# Fitting an antibody to a Bacillota cupin

A surface that mixes greasy and polar groups poses a chemical problem: a binder must cover the hydrocarbon while replacing the hydrogen bonds that buried polar groups lose with water. The site on this target, a cupin from Bacillota (possibly a single domain of the protein), was such a surface, with aliphatic and aromatic side chains set among glutamates and histidines. The binder was an antibody Fv. All structures and binding effects described here were computed, and none was observed in an experiment.

Target sequence: MSIEPEVTIARKKDGLRLTSSNDVFVVEPLFQTHGSMEFYRGYIQPLGQYFSEAHQHGVIEYVTVMAGRLTVEVDGNTYHLDEHDSIRFRADRSHKYVNPSETLTILHFVISYNNR

Starting antibody: VH: DVQLQESGPSLVKPSQTLSLTCSVTGDPTGAPRLSWIRKFPGNRLEYMGYVNHHGLTSYNPSLKSRISITRDTSKNQYYLDLNSVTTEDTATYYCANRDLDYWGQGTLVTVSA VL: DIVLTQSPATLSVTPGNSVSLSCRASQSVDDKLHWYQQKSHESPRLLIKYASTLESGIPSRFRGRGRGTRFRLSINSVETEDFGMYFCQQDKGSPFTFGGGTKLEIK

The predicted pose of the binder on its target:
């Protein structure tokens, strides 16, 4: 019976790419555990913003700023993050990402499904 | 049980936009990612693209200038638009989840003058 | 694009006999190669994921093997319900691609 390898590597050269319709927000999937979590590298263009509709019930999103700055708007509040800051929020409500600066923002996202 | 069902017109004229809807039922949390695939006459399958739970997309480069995949999470519906169709776009169109282990029943779309 | 070449195009078999279907990739897809069955008037059904992992509910007479560029799907003791089209599919590289299919038919 086959099982998933204990060690896997996501090579930059092998990465897949998903984009918003205006190319402002781009993500590269890094790892995905079926039904449990998804891990992405993300890019937001200078002064760009992206509105995300609510995810599934119980979804938690973790975001770390790897380069640049990020503003997150969720639950009527605004949170400003500097490089290497992290935020955790319930993503089963609408939320917005904003790159407030004139340089590229690079992020790591983890999407955690709390359904078992 | 999760069910996927394609709907839309079965006949489209060349140069028009082909528009299909995939309705998802039986999943109260919604499908996190959804794919569109088509099967041409002669049994050739082509992966068209998918949309993730953030609404971000990945498209087959052969279609990128013509394809749009969108969603409405409040209705649990996903949409395919394919612009400027020709008779070569005649195919059975399927929606499926990202892992391709749940498929809709398919809908035949004929592009003809 | 990663091209998947399936052979043979058609395979005729008497029920009860065993068969093996081939899928060759134009470049390595590691183990990211999956097998689907499509019977007449039905949607494709996933049989094998990650080259060798049997999908839940699929009979154990189906077996997948391979890694890299060469893959095989085996059906031990073919039953009448097994006739139809078989496709391999890769999700290592973008765009995801399917093989041209093998038609399994009664001899």
């Amino acid at each position: 019976m086959s099982i998933e390898p204990e060690v896997t590597i996501a090579r930059k050269k092998d990465g897949l790419r998903l984009t918003s319709s205006n190319d402002v927000f781009v993500v590269e999937p890094l790892f995905q555990t079926h039904g449990s979590m998804e891990f992405y590298r993300g890019y937001i263009q200078p002064l760009g913003q992206y509105f995300s509709e609510a995810h599934q019930h119980g979804v938690i999103e973790y975001v770390t700023v790897m380069a640049g700055r990020l503003t997150v708007e969720v639950d009527g509040n605004t949170y400003h993050l500097d490089e290497h800051d992290s935020i955790r929020f319930r993503a089963d409500r609408s939320h917005k990402y904003v790159n407030p600066s004139e340089t590229l923002t690079i992020l790591h996202f983890v999407i955690s499904y709390n359904n078992r | 049980d999760v069910q996927l069902q394609e709907s839309g017109p079965s006949l489209v004229k060349p140069s028009q936009t082909l528009s299909l809807t995939c309705s998802v039922t039986g999943d109260p949390t919604g499908a996190p990612r959804l794919s569109w695939i088509r099967k041409f006459p002669g049994n050739r399958l082509e992966y068209m693209g998918y949309v993730n739970h953030h609404g971000l997309t990945s498209y087959n480069p052969s279609l990128k200038s013509r394809i749009s995949i969108t969603r409405d999470t409040s209705k649990n519906q996903y949409y395919l638009d394919l612009n400027s169709v020709t008779t070569e776009d005649t195919a059975t169109y399927y929606c499926a989840n990202r892992d391709l282990d749940y498929w809709g029943q398919g809908t035949l779309v004929t592009v003809s003058a | 694009d990663i091209v998947l070449t399936q052979s043979p195009a058609t395979l005729s078999v008497t029920p009860g006999n065993s068969v093996s279907l081939s899928c060759r990739a134009s470049q390595s897809v590691d183990d990211k190669l999956h097998w689907y069955q499509q019977k007449s008037h039905e949607s494709p059904r996933l049989l094998i994921k990650y080259a060798s992992t049997l999908e839940s509910g699929i009979p154990s007479r189906f077996r997948g093997r391979g890694r890299g560029t060469r893959f095989r799907l085996s059906i031990n003791s073919v039953e009448t319900e097994d006739f139809g089209m078989y496709f391999c599919q890769q999700d290592k590289g973008s765009p995801f691609t399917f093989g041209g299919g093998t038609k399994l038919e009664i001899k």

The prefixes H: and L: mark the antibody's heavy and light chains, each numbered sequentially, and unprefixed residues belong to the target. Each candidate carried one or two swaps and was compared with the reference, the best design up to that point.

## The contacts around Asp14, Leu16 and Gln32

The first candidate combined H:R98Y in CDR-H3 with L:F96Y in CDR-L3. H:Arg98 had only grazed Gln32, while L:Phe96 had packed against Leu16. The pair ranked about level with the starting design, which remained the reference. H:Tyr98 brushed Leu16 and Gln32, and L:Tyr96 kept just a glancing contact with Leu16. Neither hydroxyl found a hydrogen-bond partner on the target, so the tyrosines apparently had little to add.

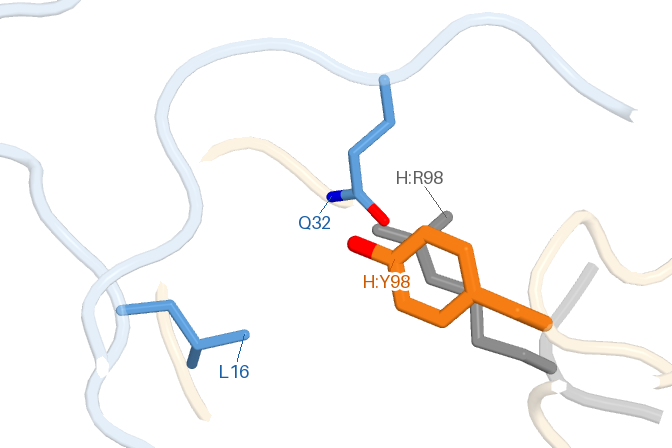
H:R98Y is shown near Leu16 and Gln32, with the old side chain in gray, the new one in orange and target residues in blue. In every panel, a dashed line is a polar contact in that particular model; the text counts only contacts that most of the models share.

Next came two CDR-H1 swaps, H:P28K and H:R33K. H:Pro28 had no lasting contact with the target, whereas H:Arg33 hydrogen-bonded to Gln32 and formed a salt bridge with Glu38. Computed binding was essentially unchanged, and neither swap was kept. H:Lys28 stayed clear of the target, and H:Lys33 reproduced both polar contacts while packing against Glu38, although hydrogen bonds from H:His53 to Tyr113 and from H:His54 to Tyr97 disappeared. Either positive side chain seemed able to serve Glu38.

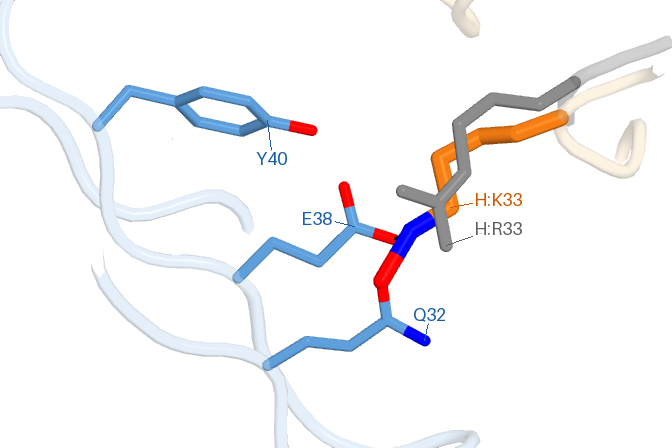
H:R33K is shown with Gln32, Glu38 and Tyr40.

The swap L:K92R replaced a CDR-L3 lysine that lay against Asp14 and formed a salt bridge with it. This candidate performed much like the reference in silico and was set aside. Arginine preserved both interactions but also came close to the positive charge of Lys13. With the ion pair already in place, a larger cation probably had nothing more to offer.

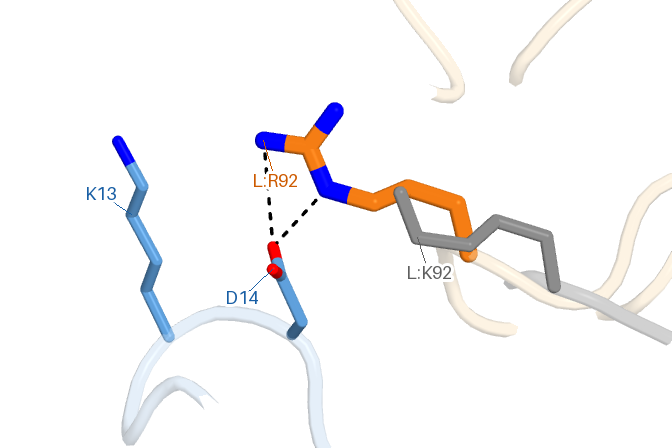
L:K92R is shown beside Lys13 and Asp14.

H:R98E reversed the charge of the CDR-H3 residue that skimmed Gln32. The modelled interface neither improved nor deteriorated, so the reference stood. Glutamate touched Gln32 just as lightly, and elsewhere the framework residue H:Thr73 gained a hydrogen bond to the backbone of Ala54. Tolerance of opposite charges suggested that position 98 contributed little electrostatically.

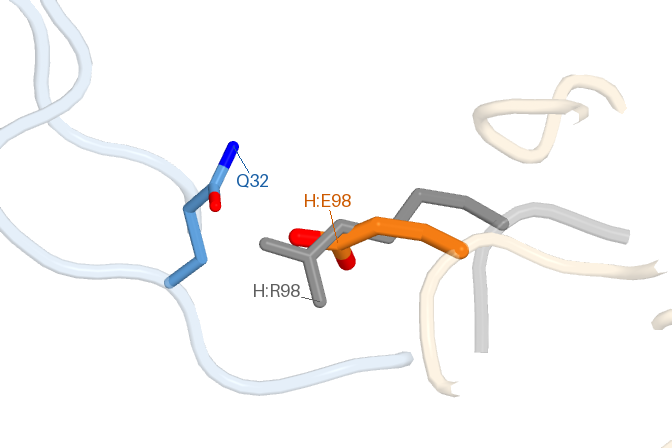
H:R98E is shown with Gln32.

## CDR-H2 along Leu18, Thr19 and Ser20

One candidate paired H:G30R with H:L56S. H:Gly30 had made only slight contact with Gln56, but H:Leu56 had nestled among Leu18, Thr19, Ser20, Phe25, Val27 and Tyr50. It ranked far lower and was discarded. No reliable binding pose emerged, so there were no new contacts to read. A small, polar serine could plausibly have left a hydrophobic hollow empty, but replacing a flexible glycine with arginine might also have disturbed CDR-H1, and the two effects could not be separated.

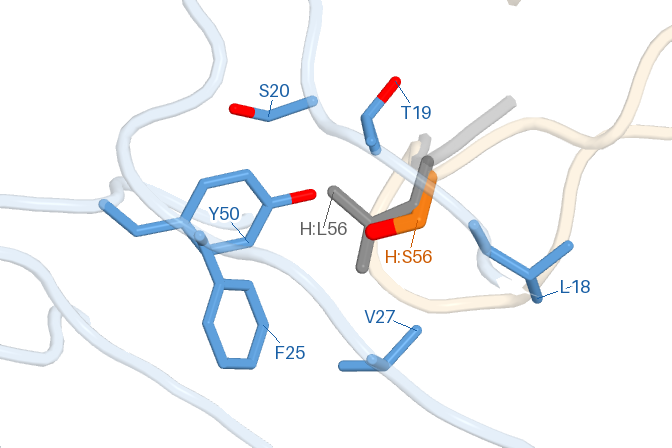
H:L56S is shown with Leu18, Thr19, Ser20, Phe25, Val27 and Tyr50.

The neighboring position was changed alone in H:T57R. The original threonine shared a backbone-to-backbone hydrogen bond with Thr19. Computed binding went down, and the swap was dropped. The antibody's placement on the target became uncertain, leaving the cause open. Arginine has the same backbone groups, but the beta-branched threonine may have been better at holding the extended shape that such pairing needs.

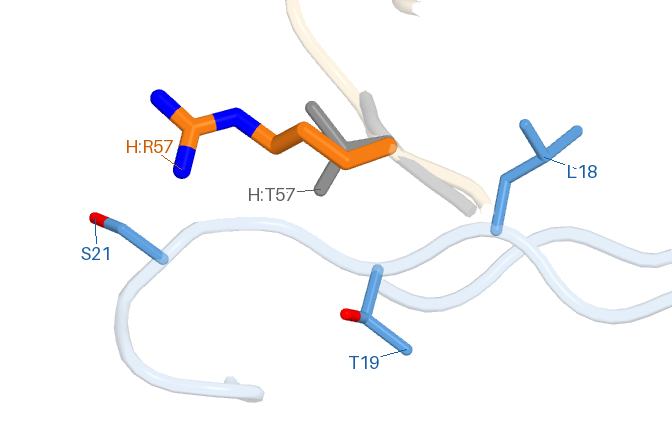
H:T57R is shown with Leu18, Thr19 and Ser21.

## The margins of CDR-L2 and CDR-H1

L:S52T added a methyl group to a CDR-L2 residue with no persistent target contact. The ranking hardly moved, and the starting design was still the reference. Threonine likewise stayed off the target, which probably accounted for the neutral result. A few heavy-chain contacts shifted, including a change in the packing of H:His54 from Ile111 to Tyr97, without any net benefit.

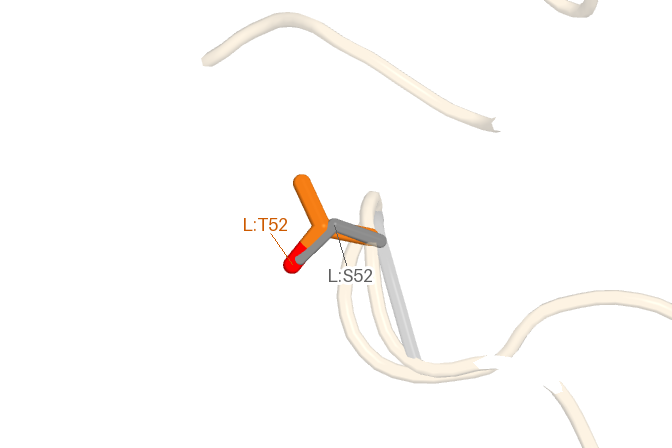
L:S52T is shown with the old binder laid onto the new pose and no target residue near enough to draw.

In H:A31P, proline replaced a CDR-H1 alanine that lightly touched Gln56. This candidate outperformed the reference in silico and took its place. Proline touched Gln56 no more than alanine had. Elsewhere, H:Thr73 gained a hydrogen bond to the Ala54 backbone, and H:Asp72 approached the like-charged Glu53. These contacts did not explain the gain, since the same hydrogen bond had appeared in neutral candidates. Proline restricts backbone rotation, so it may have steadied the loop in a useful shape.

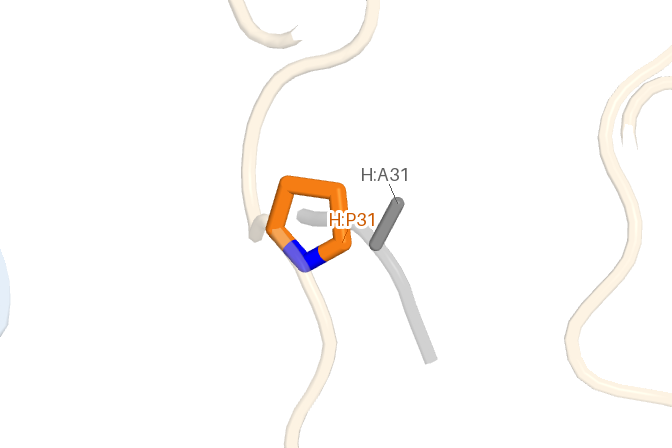
H:A31P is shown in close-up, with no target residue near enough to draw.

## The pocket at His55 and its surroundings

With H:Pro31 carried forward, H:H53R was tried together with L:K92H. H:His53 had packed against His55 and Ile111 and used its backbone to hydrogen-bond to His55, while L:Lys92 had rested on Asp14. Computed binding fell sharply, and both swaps were rejected. The complex could no longer be modelled with any assurance. A long, charged arginine may have fitted poorly beside Ile111, and a mostly neutral histidine would be a weaker partner for Asp14, but either or both could have been responsible.

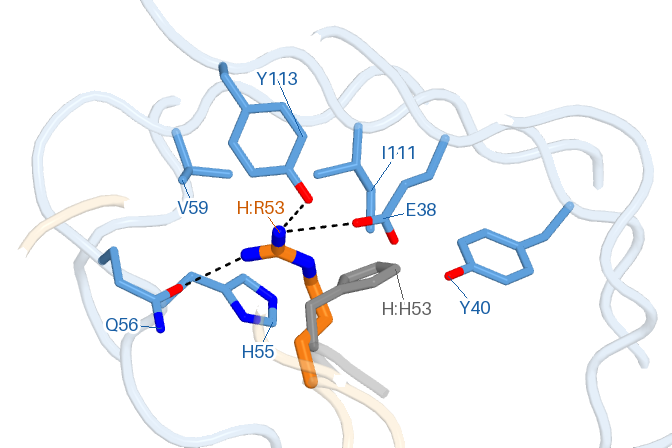
H:H53R is shown with Glu38, Tyr40, His55, Gln56, Val59, Ile111 and Tyr113.

Another candidate combined H:H53Y with L:Y50F, exchanging the same histidine on His55 and Ile111 along with a CDR-L2 tyrosine that had no regular target contact. The modelled interface improved greatly, and this became the reference with both swaps included. H:Tyr53 packed against His55, Val59 and Ile111 and hydrogen-bonded to His55 and Glu61. H:His54 gave up its own bond to Glu61 and settled against Tyr40, while H:Leu56 added Val26.

Tyrosine suited this mixed pocket chemically, with a ring to cover hydrocarbon and a hydroxyl able to satisfy a carboxylate. Because L:Phe50 remained away from the target, position 53 was the likelier source of the gain, although neither swap was tested alone.

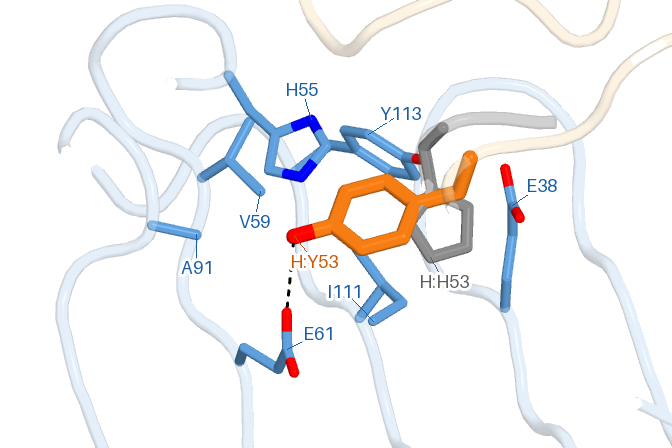
H:H53Y is shown with Glu38, His55, Val59, Glu61, Ala91, Ile111 and Tyr113.

Histidine returned in a candidate carrying H:Y53H and H:R98F. H:Tyr53 had engaged His55, Val59, Glu61 and Ile111, whereas H:Arg98 had merely brushed Leu16 and Gln32. The result ranked much lower, so the reference was retained. H:His53 hydrogen-bonded to Glu38 and His55 and packed on Tyr40, His55 and Ile111, but reached neither Val59 nor Glu61. H:His54 resumed its bonds to Glu61 and Tyr97, and H:Phe98 lay against Gln32. Given the earlier tolerance at position 98, losing the tyrosine was the more probable cause, though phenylalanine could not be cleared.

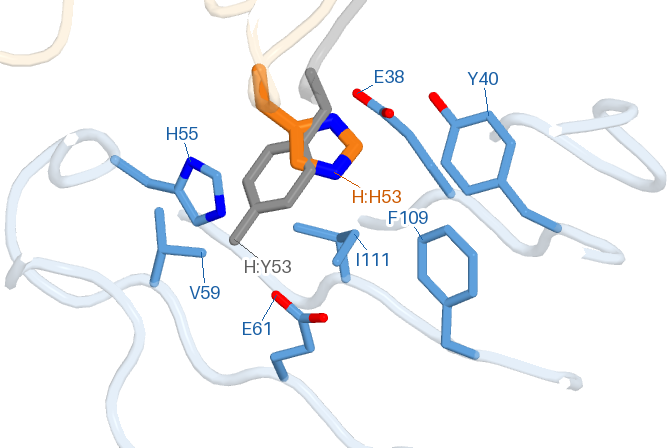
H:Y53H is shown with Glu38, Tyr40, His55, Val59, Glu61, Phe109 and Ile111.

H:L56F was then joined with H:N97I. The leucine had touched Leu18, Thr19, Ser20, Phe25, Val26, Val27 and Tyr50, and the CDR-H3 asparagine had grazed His34. This pair underperformed by a wide margin in silico and was not adopted. H:Phe56 touched the same residues as leucine, and H:Ile97 had no stable target contact. H:His54 lost its packing on Phe25 and Tyr40, though it regained bonds to Glu61 and Tyr97, and H:Arg33 stopped packing on Gln32. The bulkier ring may have displaced its neighbors, or isoleucine may have altered CDR-H3. Touching the same residues evidently did not guarantee the same fit.

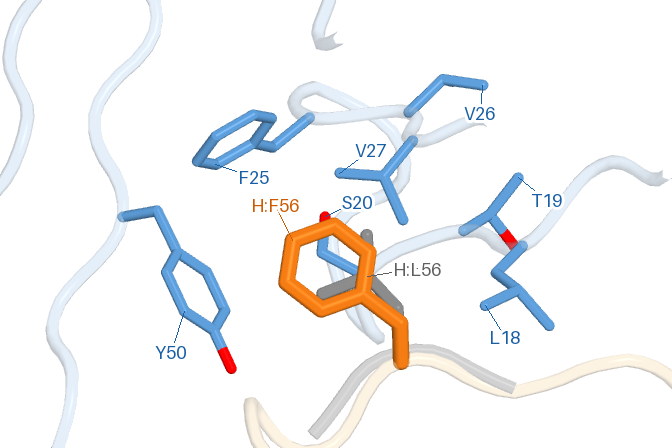
H:L56F is shown with Leu18, Thr19, Ser20, Phe25, Val26, Val27 and Tyr50.

The swaps H:N52L and H:Y53I put aliphatic side chains at adjacent positions. H:Asn52 had packed on Leu18, and H:Tyr53 had contacted His55, Val59, Glu61 and Ile111. The modelled interface deteriorated severely, leaving the reference in place. H:Leu52 touched Leu18 and Tyr40. H:Ile53 packed on His55, Ile111 and Tyr113 and had a backbone hydrogen bond to His55, but missed Val59 and Glu61. H:Arg33 also lost its hold on Gln32. Extra hydrocarbon seemed a poor substitute for tyrosine's reach and hydroxyl, although the leucine may have shared the blame.

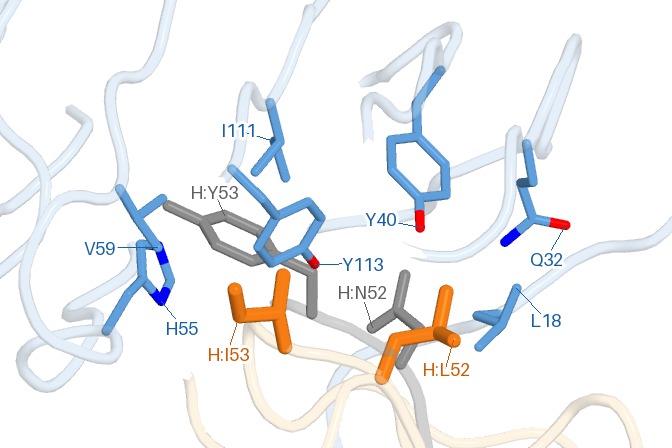
H:Y53I and H:N52L are shown with Leu18, Gln32, Tyr40, His55, Val59, Ile111 and Tyr113.

## The two flanks of the pocket

H:T29Y enlarged a CDR-H1 residue that had only skimmed Gln56. Computed binding went up, and this candidate became the reference. H:Tyr29 packed against Val59 and Tyr113 and hydrogen-bonded to both the backbone and the side chain of Asn114. The longer side chain probably helped by reaching surface that threonine had left unused, again with a ring for packing and a polar tip.

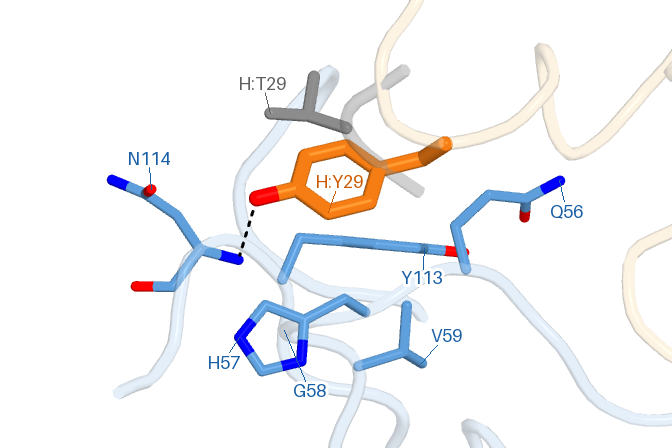
H:T29Y is shown with Gln56, His57, Gly58, Val59, Tyr113 and Asn114.

On the other flank, H:L56I substituted an isomer for the leucine seated among Leu18, Thr19, Ser20, Phe25, Val26, Val27 and Tyr50. It ranked far below the reference and was not kept. Isoleucine held on to only Leu18, Phe25 and Val27. CDR-H1 contacts shifted too: H:Tyr29 left Val59 and H:Pro32 left Tyr113, and new hydrogen bonds from H:Tyr29 and H:Asn76 to Gln56 did not compensate. Since size and hydrophobicity were nearly unchanged, this single swap pointed to shape. Branching closer to the backbone probably kept the side chain from filling the hollow.

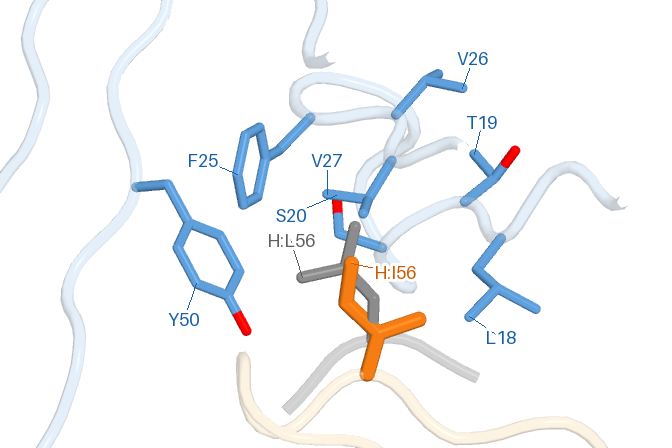
H:L56I is shown with Leu18, Thr19, Ser20, Phe25, Val26, Val27 and Tyr50.

## The whole interface

The best design overall was the candidate that introduced H:T29Y, which also carried H:A31P, H:H53Y and L:Y50F. It ranked far higher than the starting antibody, and its predicted pose was well defined.

Final antibody: VH: DVQLQESGPSLVKPSQTLSLTCSVTGDPYGPPRLSWIRKFPGNRLEYMGYVNYHGLTSYNPSLKSRISITRDTSKNQYYLDLNSVTTEDTATYYCANRDLDYWGQGTLVTVSA VL: DIVLTQSPATLSVTPGNSVSLSCRASQSVDDKLHWYQQKSHESPRLLIKFASTLESGIPSRFRGRGRGTRFRLSINSVETEDFGMYFCQQDKGSPFTFGGGTKLEIK

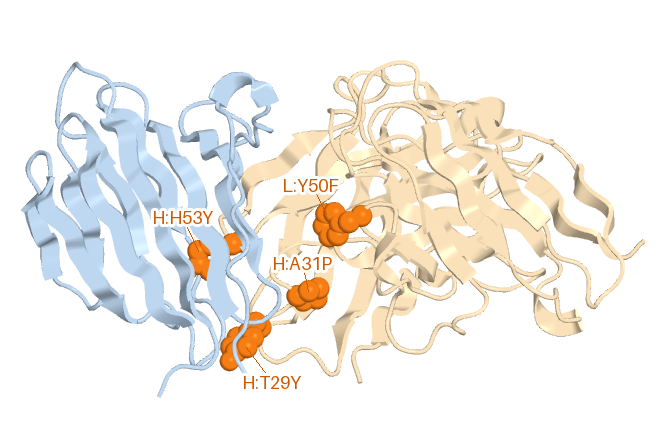
The whole final complex is shown with the target in pale blue, the binder in pale orange and side chains that differ from the start as orange spheres.

The predictions favored an interface carried by CDR-H2 and supported by CDR-H1. At its center, they preferred leucine at H:56 for the hollow around Phe25 and Val27, and tyrosine at H:53 to cover Val59 and Ile111 while bonding to His55 and Glu61. Between these, H:His54 packed on Phe25, Tyr40 and Phe109, though it was never varied. They also favored threonine at H:57 for backbone pairing with Thr19, tyrosine at H:29 to reach Tyr113 and Asn114, and proline at H:31, perhaps for loop shape.

At the edges, lysine and arginine appeared interchangeable at H:33, facing Glu38, and at L:92, facing Asp14. Little was gained by swaps at H:98, L:52 or L:96. The predictions argued against isoleucine at H:56 and arginine at H:57. Less directly, because the evidence came from paired swaps, they discouraged serine or phenylalanine at H:56 and replacing H:Tyr53 with histidine, isoleucine or arginine. As modelled, this target wanted a closely fitted aliphatic side chain in its hydrophobic hollow and hydroxyl-tipped rings where greasy and polar surface met.